# An antibody Fv against an acidic face of acyl carrier protein

The site on acyl carrier protein posed a problem of charge. Its helices and loops were crowded with carboxylates, with a few hydrophobic side chains among them. Burying a carboxylate strips away its water, a cost that a binder must repay with salt bridges or hydrogen bonds.

Target sequence: MERAEIISQILAILEDVAEVSPEDVNENSVLMDDLDLSSMEILTIVADLEETFGLRIPEKELRNFVTIGDLVDYLAANAG

Starting Fv: VH: QVQLVESGPGLVQPSQSLSITCTVSGFSLSQYAIHWVRQSPGKGLEWLGVILYVGEVEYNAAFISRLSITKDNSKSQVFFKMNSLQPNDTAVYYCDRFTANGDHEYYWGQGTLVTVSA VL: DVLMTQSPLSLPVSLGDQASISCRSSQTLSRRKGRNRLEWYLQKPGQSPKLLIYKNSNLAYGVPDRFSGSGSGTDFTLKISRVEAEDLGVYYCFQRVHRPYTFGGGTKLEIK

This is the structural model for those sequences.
Amino acid sequence: MERAEIISQILAILEDVAEVSPEDVNENSVLMDDLDLSSMEILTIVADLEETFGLRIPEKELRNFVTIGDLVDYLAANAG
Amino acid sequence: QVQLVESGPGLVQPSQSLSITCTVSGFSLSQYAIHWVRQSPGKGLEWLGVILYVGEVEYNAAFISRLSITKDNSKSQVFFKMNSLQPNDTAVYYCDRFTANGDHEYYWGQGTLVTVSA
Amino acid sequence: DVLMTQSPLSLPVSLGDQASISCRSSQTLSRRKGRNRLEWYLQKPGQSPKLLIYKNSNLAYGVPDRFSGSGSGTDFTLKISRVEAEDLGVYYCFQRVHRPYTFGGGTKLEIK
């Protein structure tokens, strides 16, 4: 899957779950500090990503998701 | 320093197409969305659309049938094309960079006047 | 589309006066976190608009603290505690909550 398509799906999930406007985001955006996402919102986003990409994300990986880029990199490596 | 500069044709004949190039510097188009806004005496400020950093575009529904926004990240350029211009499309056209990382430093170009002759 | 209605259309003042500009939206701008993507811009003659306030109440970079924004839901206010000559121009509110994003019609702040 192309990196741009992965990003587009992440942006759609961010808007749906957390009302984050897609134009306000890039890969350097910090999930909690820049986007004001709560831990619960991040868990919801991860669950939606698992469903969208048809994979399971181990709980130990959640601490590695600091920026949007971290989500993109993980999905690019693991979703095929 | 961040800068956006619009370059357009100045004068357009009715029913013709408008092409404007927004050239950016001081930041990467691979990291920021670019918005397009126009300002006219009759309609004031109107948001026209946005091209996201990944290249996906959202258009104002009132313009979607005749508007195309594209970009070339390597040239630091965003391309605005609008078809079927009429005299009420006379306006100053702006390209704008808004926030992306919570920085909230918004930058507008100087704008380019487009006049559609009667 | 969300209609943004500003009042007054023209606000004549003396330097040093307090000024208050109203913006009303036809739909609520409330979001889940209680934040409104309501912005205020100042446009001086011959210039492009410049951001003053973002998210309803936050001052943009370099904007003096005599400016303040407030309100919620559908009713928003920009206040200037002591008007200076550099504050003259046209003020616009702008909502980035509902697509298409829409501006108010403007309020001209001018000398009596």
């Amino acid at each position: 899957m192309e990196r741009a398509e992965i990003i587009s799906q992440i942006l759609a999930i961010l808007e749906d779950v957390a009302e984050v406007s897609p134009e306000d985001v890039n890969e350097n955006s910090v999930l909690m500090d820049d986007l004001d996402l709560s831990s619960m919102e991040i868990l919801t986003i991860v669950a939606d990503l698992e469903e969208t990409f048809g994979l399971r994300i181990p709980e130990k990986e959640l601490r590695n998701f600091v920026t949007i880029g971290d989500l993109v990199d993980y999905l690019a490596a693991n979703a095929g | 320093q961040v800068q956006l500069v619009e370059s357009g044709p100045g004068l357009v004949q009715p029913s013709q197409s408008l092409s404007i190039t927004c050239t950016v510097s001081g930041f990467s188009l691979s990291q920021y969305a670019i918005h397009w806004v126009r300002q006219s005496p009759g309609k004031g400020l109107e948001w026209l659309g946005v091209i996201l950093y990944v290249g996906e575009v959202e258009y104002n529904a009132a313009f979607i049938s005749r508007l195309s926004i594209t970009k070339d990240n390597s040239k630091s350029q965003v391309f605005f094309k609008m078809n079927s211009l009429q005299p009420n499309d006379t306006a100053v056209y702006y390209c704008d960079r808004f926030t992306a990382n919570g920085d909230h430093e918004y930058y507008w170009g100087q704008g380019t006047l487009v006049t559609v002759s009667a | 589309d969300v209609l943004m209605t500003q009042s007054p259309l023209s606000l004549p003042v003396s330097l040093g006066d307090q000024a208050s500009i109203s913006c009303r939206s036809s739909q609520t701008l409330s979001r889940r976190k209680g934040r409104n993507r309501l912005e205020w811009y100042l446009q001086k003659p011959g210039q492009s608009p410049k951001l003053l306030i973002y998210k309803n109440s936050n001052l943009a970079y370099g904007v003096p603290d005599r400016f303040s924004g407030s309100g919620s839901g559908t009713d928003f206010t920009l206040k200037i505690s002591r008007v200076e000559a550099e504050d003259l121009g046209v003020y616009y509110c702008f909502q980035r909550v509902h697509r298409p994003y829409t501006f108010g019609g403007g309020t001209k702040l001018e000398i009596k």

Numbering runs sequentially along each chain. All structures here were modelled, so every effect on binding is a prediction, not a measurement. Each mutant was built on and compared with the template, meaning the best design up to that point.

## 1. Charges in three loops

Swapping in heavy-chain Q31D + G102K with light-chain K33R left a weaker predicted binder. Heavy-chain D31 and light-chain R33 preserved their predecessors' contacts, but heavy-chain K102 found no lasting partner. Nearby, heavy-chain T99 and N101 released target D24 and N26, suggesting a disturbed CDR-H3.

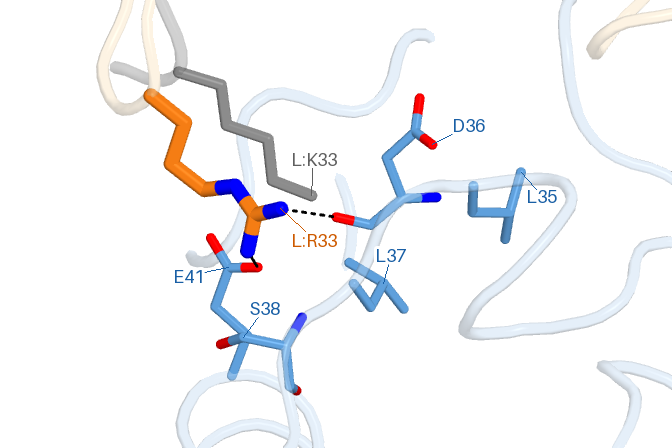
Light-chain K33R near target D36 and E41, with the old side chain gray, the new one orange and target residues blue. Only one of the repeated predictions is pictured each time, with dashes for its possible hydrogen bonds; the discussion ignores those that don't recur across predictions.

## 2. Larger hydrophobic groups

Heavy-chain A100I with light-chain R31W + R99Y greatly weakened predicted binding. The mutant could not be placed reliably. In the template, heavy-chain A100 had only grazed the target, whereas light-chain R31 had paired with target E19, and light-chain R99 with target E15 and E23. Losing those charge pairs was a plausible cause.

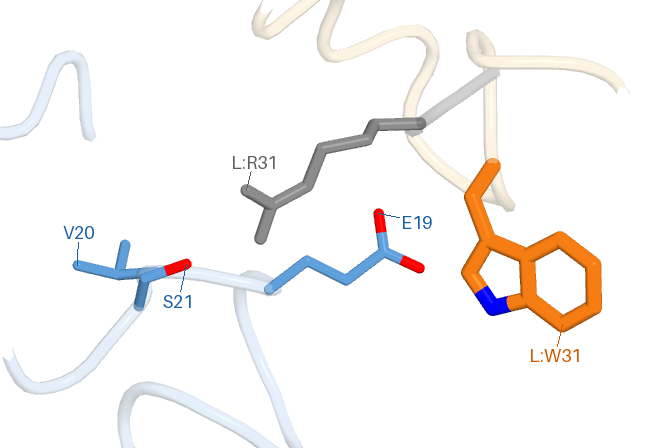
Light-chain R31W beside target E19, V20 and S21.

## 3. The two CDR3 loops

Introduced into the template, heavy-chain G102D with light-chain R99Y severely impaired modelled binding. Again the pose was uncertain. Tyrosine could not reproduce the arginine's salt bridges, and the new aspartate replaced a glycine bordering target D34. Lost attraction and added repulsion may both have contributed.

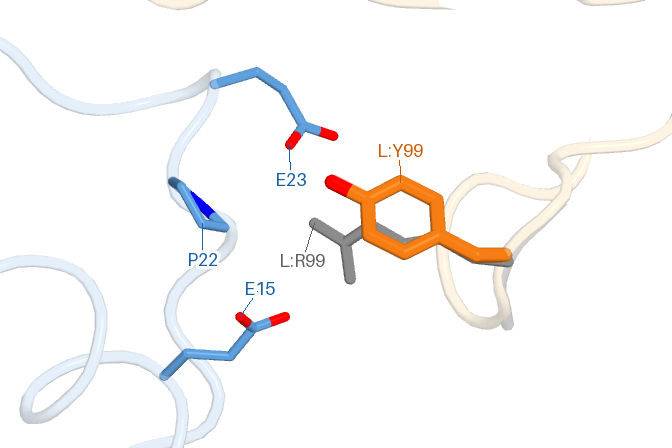
Light-chain R99Y near target E15 and E23, with the mutant laid onto the earlier pose.

## 4. Histidine and valine

The mutant with heavy-chain L52H and light-chain R31V was predicted to engage the target about as strongly as the template, which was retained. Histidine lay against target P22 and E23, as leucine had. Valine touched target E19 without the arginine's polar bonds. New links, from light-chain R35 to target E41 and light-chain R37 to the target E19 backbone, perhaps compensated.

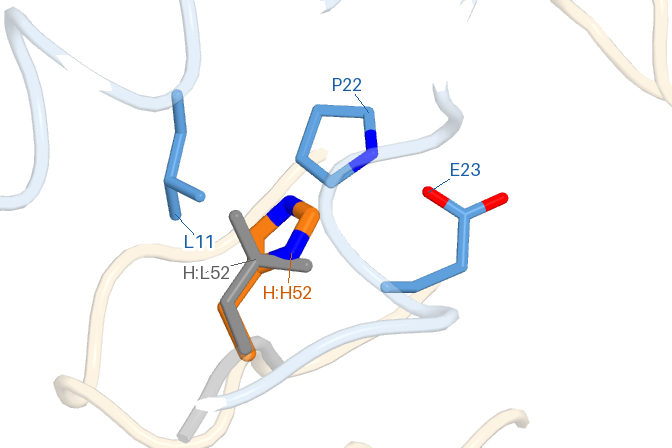
Heavy-chain L52H beside target L11, P22 and E23.

## 5. Rings removed and added

With heavy-chain H35T + Y53M and light-chain R32Y, predicted binding fell sharply. No dependable pose emerged. Heavy-chain H35 had rested against target E23, heavy-chain Y53 had covered target I7 and V25 through E27, and light-chain R32 had bonded to target V17 and E19. Any of these anchors could have been the costly loss.

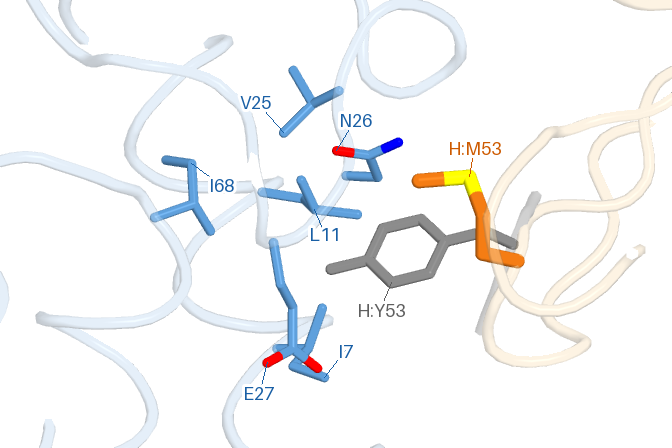
Heavy-chain Y53M near target I7, V25 and E27, with the mutant laid onto the earlier pose.

## 6. Leucine in CDR-H3

Swapping in heavy-chain Q31D + N101L with light-chain K33R gave a weaker binder in the model. Heavy-chain D31 kept its backbone bond to target N26, and light-chain R33 extended its reach to target A18 and E19. Leucine, however, could not make the asparagine's hydrogen bond to target N26, and probably suited this polar surface poorly.

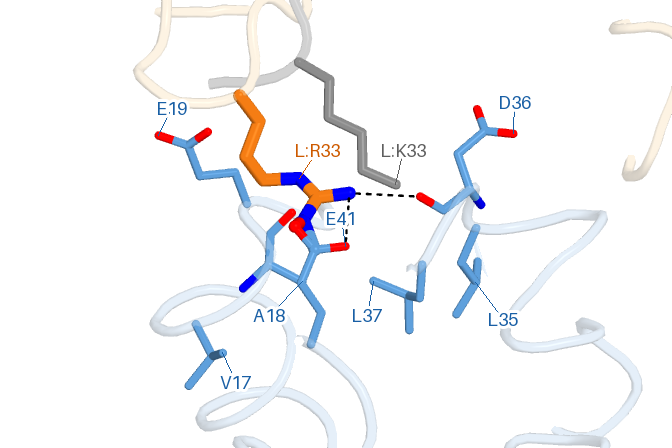
Light-chain K33R among target A18, E19, D36 and E41.

## 7. Bulk in CDR-H3

The computed consequence of heavy-chain T99W + A100K was weakened binding. Threonine had fitted against target D24, which tryptophan only brushed. Lysine contacted that aspartate without forming a salt bridge, and heavy-chain N101 lost its bond to target N26. The loop apparently accommodated the extra bulk badly.

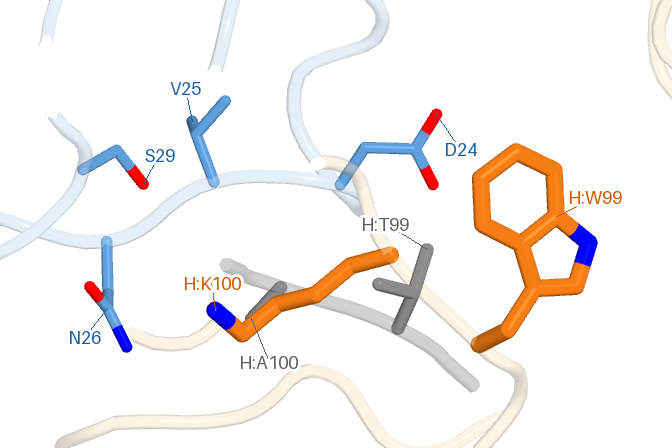
Heavy-chain T99W + A100K near target D24 and N26, with the old binder laid onto the new pose.

## 8. CDR-H2 and CDR-H3

Placed in the template, heavy-chain Y53F + F98N + G102K boosted predicted binding, and all were carried forward. Phenylalanine kept the tyrosine's contacts, so the hydroxyl appeared dispensable. Heavy-chain N98 and K102 merely skimmed target D24 and D34, while heavy-chain N101 lost its bond to target N26. The contacts did not explain the gain, although added positive charge may have helped.

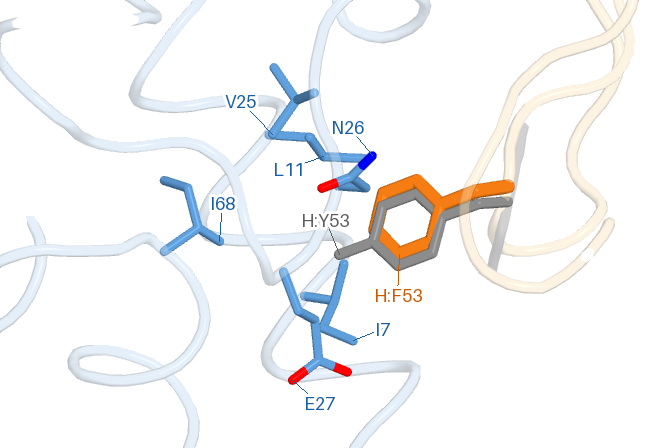
Heavy-chain Y53F beside target I7, L11, V25 and E27.

## 9. The two CDR1 loops

The mutant with heavy-chain Q31D and light-chain K33R engaged the target more strongly in the model and became the template. Aspartate maintained the backbone bond to target N26. Arginine kept the lysine's salt bridge to target E41 and added hydrogen bonds to target A18, E19 and D36, consistent with its greater bonding capacity. This pair had also appeared in mutants 1 and 6, so its value seemed to depend on the surrounding sequence.

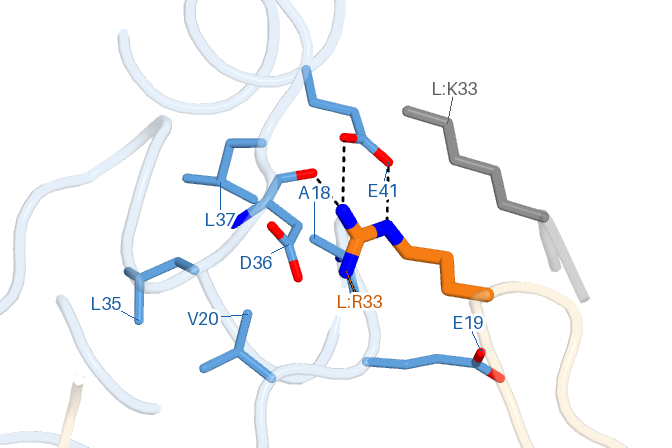
Light-chain K33R near target A18, E19, D36 and E41.

## 10. Alanine, asparagine and tyrosine

Under heavy-chain L52A with light-chain R31N + R32Y, expected binding dropped steeply. Alanine scarcely reached target P22 and E23, and asparagine largely let go of target E19. Tyrosine bonded to target E41 but abandoned the arginine's hold on target D16, V17 and E19. Both chains thus surrendered close contacts, which gains elsewhere apparently could not offset.

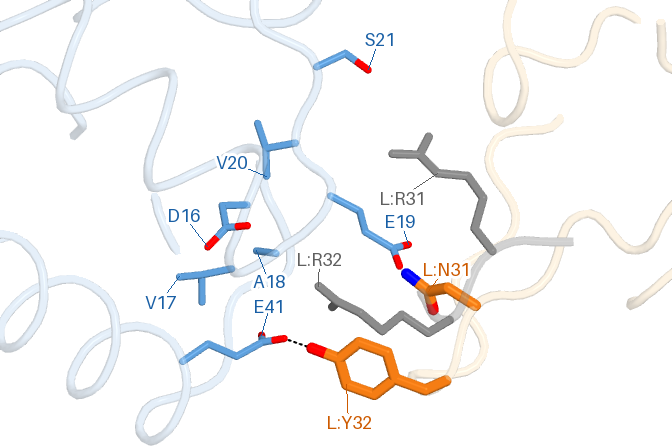
Light-chain R31N + R32Y near target D16, V17, E19 and E41.

## 11. Serine and glycine

Swapping in heavy-chain A33S + N101G left a much weaker predicted binder. Serine still touched target E23. In this template, the asparagine had hydrogen-bonded to target N26 and S29 and leaned on target D34. Glycine lost those interactions and may have loosened the loop, making it the likelier cause.

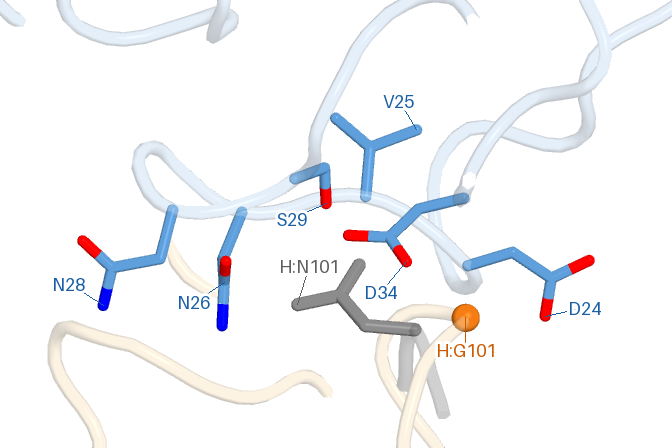
Heavy-chain N101G near target N26, S29 and D34.

## 12. The arginines of CDR-L1

The predicted consequence of light-chain R32S + R33N + R37E was weakened binding. Serine still bonded to target E19 but no longer to the backbone of target D16 and V17. Asparagine gave up the salt bridge to target E41, and glutamate those to target E23 and D24. Draining positive charge from the loop probably reduced its attraction to the acidic surface.

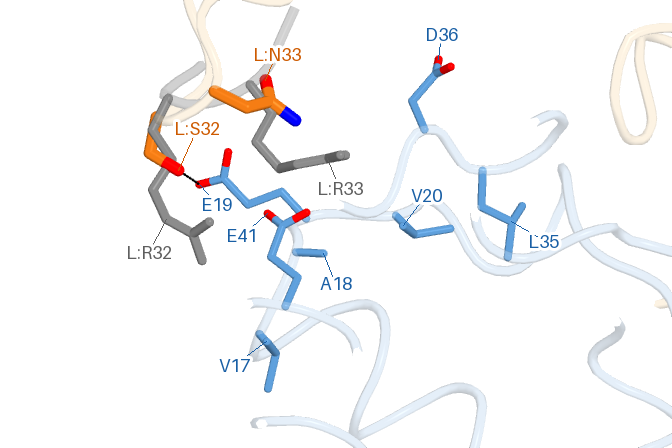
Light-chain R32S + R33N near target V17, E19 and E41.

## 13. Aspartate and serine

Introduced into the template, heavy-chain N98D with light-chain R32S severely impaired computed binding. By now heavy-chain N98 was hydrogen-bonded to target E23 and D24. Aspartate, though nearly identical in shape, confronted them with another negative charge. Serine again lost the arginine's backbone contacts, but the larger drop than in mutant 12 hinted at repulsion.

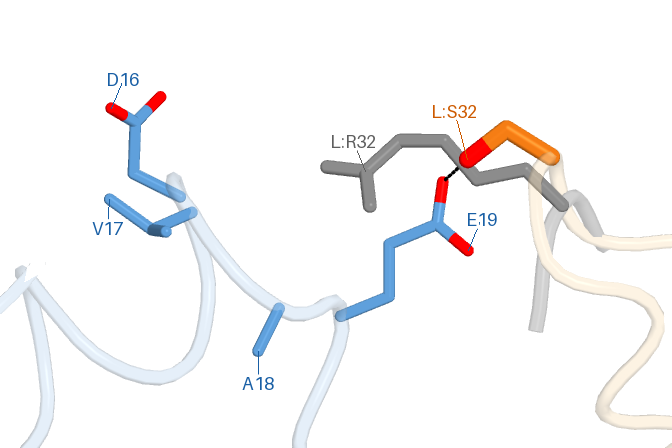
Light-chain R32S beside target D16, V17 and E19.

## 14. Aspartate and alanine

The mutant with heavy-chain S30D and light-chain R31A was predicted to bind less strongly than the template. Aspartate lost the serine's faint contact with target N26, and alanine hardly reached target E19. Valine had been tolerated at that light-chain position in mutant 4, so reduced surface contact or the added acid may have mattered more than the arginine's bonds.

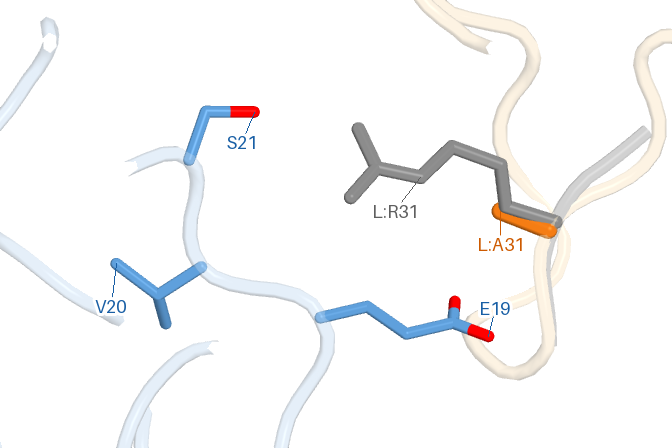
Light-chain R31A beside target E19 and S21.

## 15. Tyrosine and lysine

With heavy-chain H104Y and light-chain R35K, predicted binding went up, and this mutant became the template. Neither position held a persistent target contact before or after. Heavy-chain N101 gained a main-chain hydrogen bond with target D24, although heavy-chain E58 approached target E15 and E23. The benefit was presumably indirect, perhaps through loop shape.

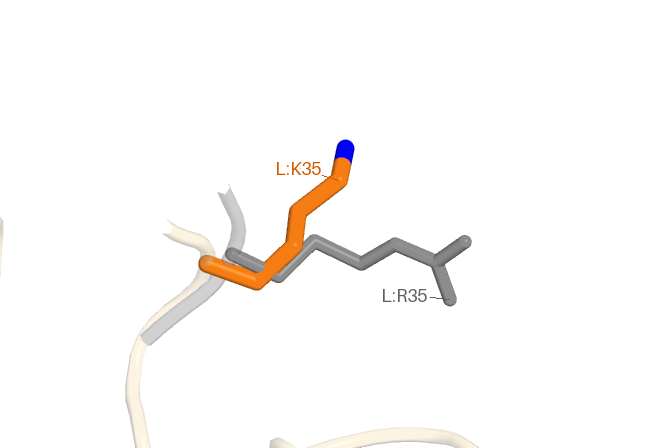
Light-chain R35K, with no target residue close enough to draw.

## 16. Polar positions in CDR-H3

Swapping in heavy-chain T99L + N101S left a weaker modelled binder. Leucine fitted less closely against target D24 than threonine had. Serine bonded to target D34 but forfeited the asparagine's bonds to target D24, N26 and S29. Heavy-chain K102 also lost its hold on target D33, D34 and D36, suggesting that these loop contacts depended on one another.

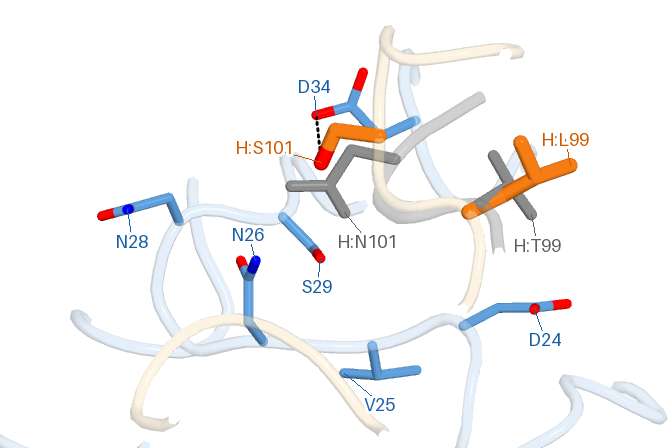
Heavy-chain T99L + N101S near target D24, N26, S29 and D34.

## 17. CDR-L1 and CDR-L3

Light-chain R31N + R32K + R96W greatly weakened predicted binding. Asparagine touched target E19 without bonding to it. Lysine conserved the arginine's charge but not its hydrogen bonds to target V17 and E19. Tryptophan lay against target E23 where arginine had paired with target E23 and D24, probably leaving those carboxylates poorly compensated.

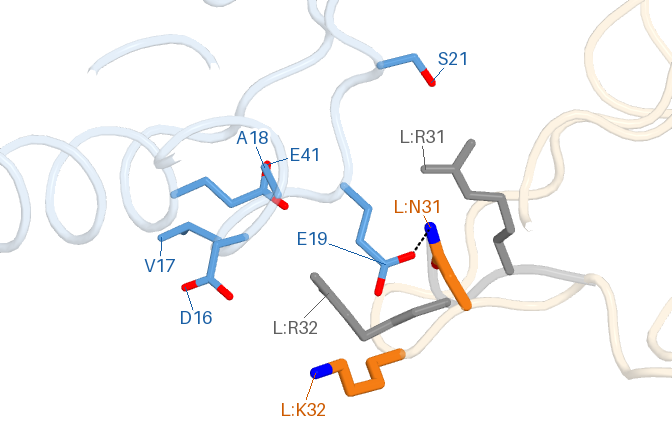
Light-chain R31N + R32K near target V17, E19 and S21.

## 18. Phenylalanine and glycine

Placed in the template, heavy-chain L52F + A100G severely impaired predicted binding. Phenylalanine retained the leucine's contacts with target P22 and E23. Glycine gained a backbone bond to target D24, while heavy-chain N101 lost its own. This exchange hardly explained so large a drop, though crowding by the ring or added loop flexibility might have contributed.

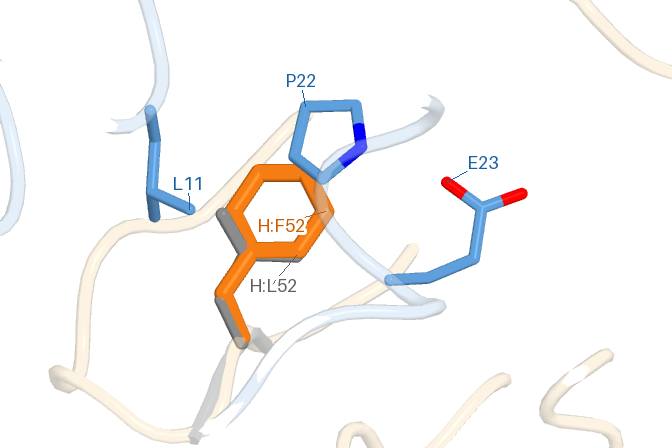
Heavy-chain L52F beside target L11, P22 and E23.

## What the target asked of a binder

Mutant 15 was the best overall, predicted to bind far better than the starting Fv and with a confidently modelled interface. It carried heavy-chain Q31D + Y53F + F98N + G102K + H104Y and light-chain K33R + R35K.

Final Fv: VH: QVQLVESGPGLVQPSQSLSITCTVSGFSLSDYAIHWVRQSPGKGLEWLGVILFVGEVEYNAAFISRLSITKDNSKSQVFFKMNSLQPNDTAVYYCDRNTANKDYEYYWGQGTLVTVSA VL: DVLMTQSPLSLPVSLGDQASISCRSSQTLSRRRGKNRLEWYLQKPGQSPKLLIYKNSNLAYGVPDRFSGSGSGTDFTLKISRVEAEDLGVYYCFQRVHRPYTFGGGTKLEIK

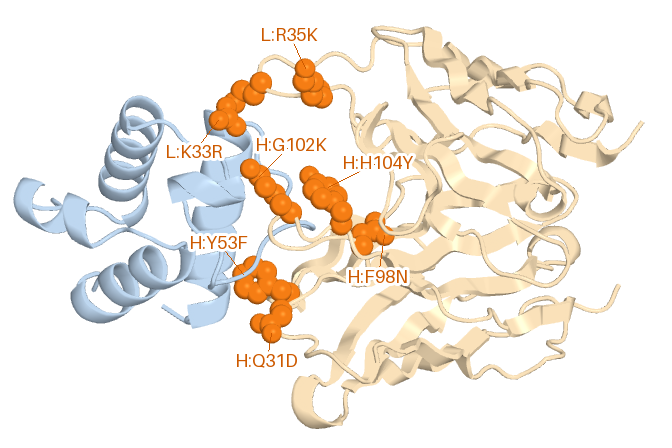
The final complex, with the target pale blue, the binder pale orange and side chains that differ from the start as orange spheres.

The predictions favored a light chain rich in arginine: R37, R96 and R99 around target E15, E23 and D24, and R32 and R33 along the target backbone near E19, with the latter also reaching target E41. Light-chain R31 appeared more negotiable.

On the heavy chain, they favored F53 over target I7, L11 and V25, and a moderately sized residue such as L52 against target P22. In CDR-H3, compact T99 and A100 suited the surface at target D24, N101 supplied hydrogen bonds to target N26 and S29, and K102 paired with target D36.

Because changes came in groups, these individual preferences remained inferences. The predictions argued against acids at heavy-chain 98 or 102 and light-chain 37, added bulk at heavy-chain 99 or 100, removal of the heavy-chain N101 amide, and aromatic rings in place of the light-chain arginines.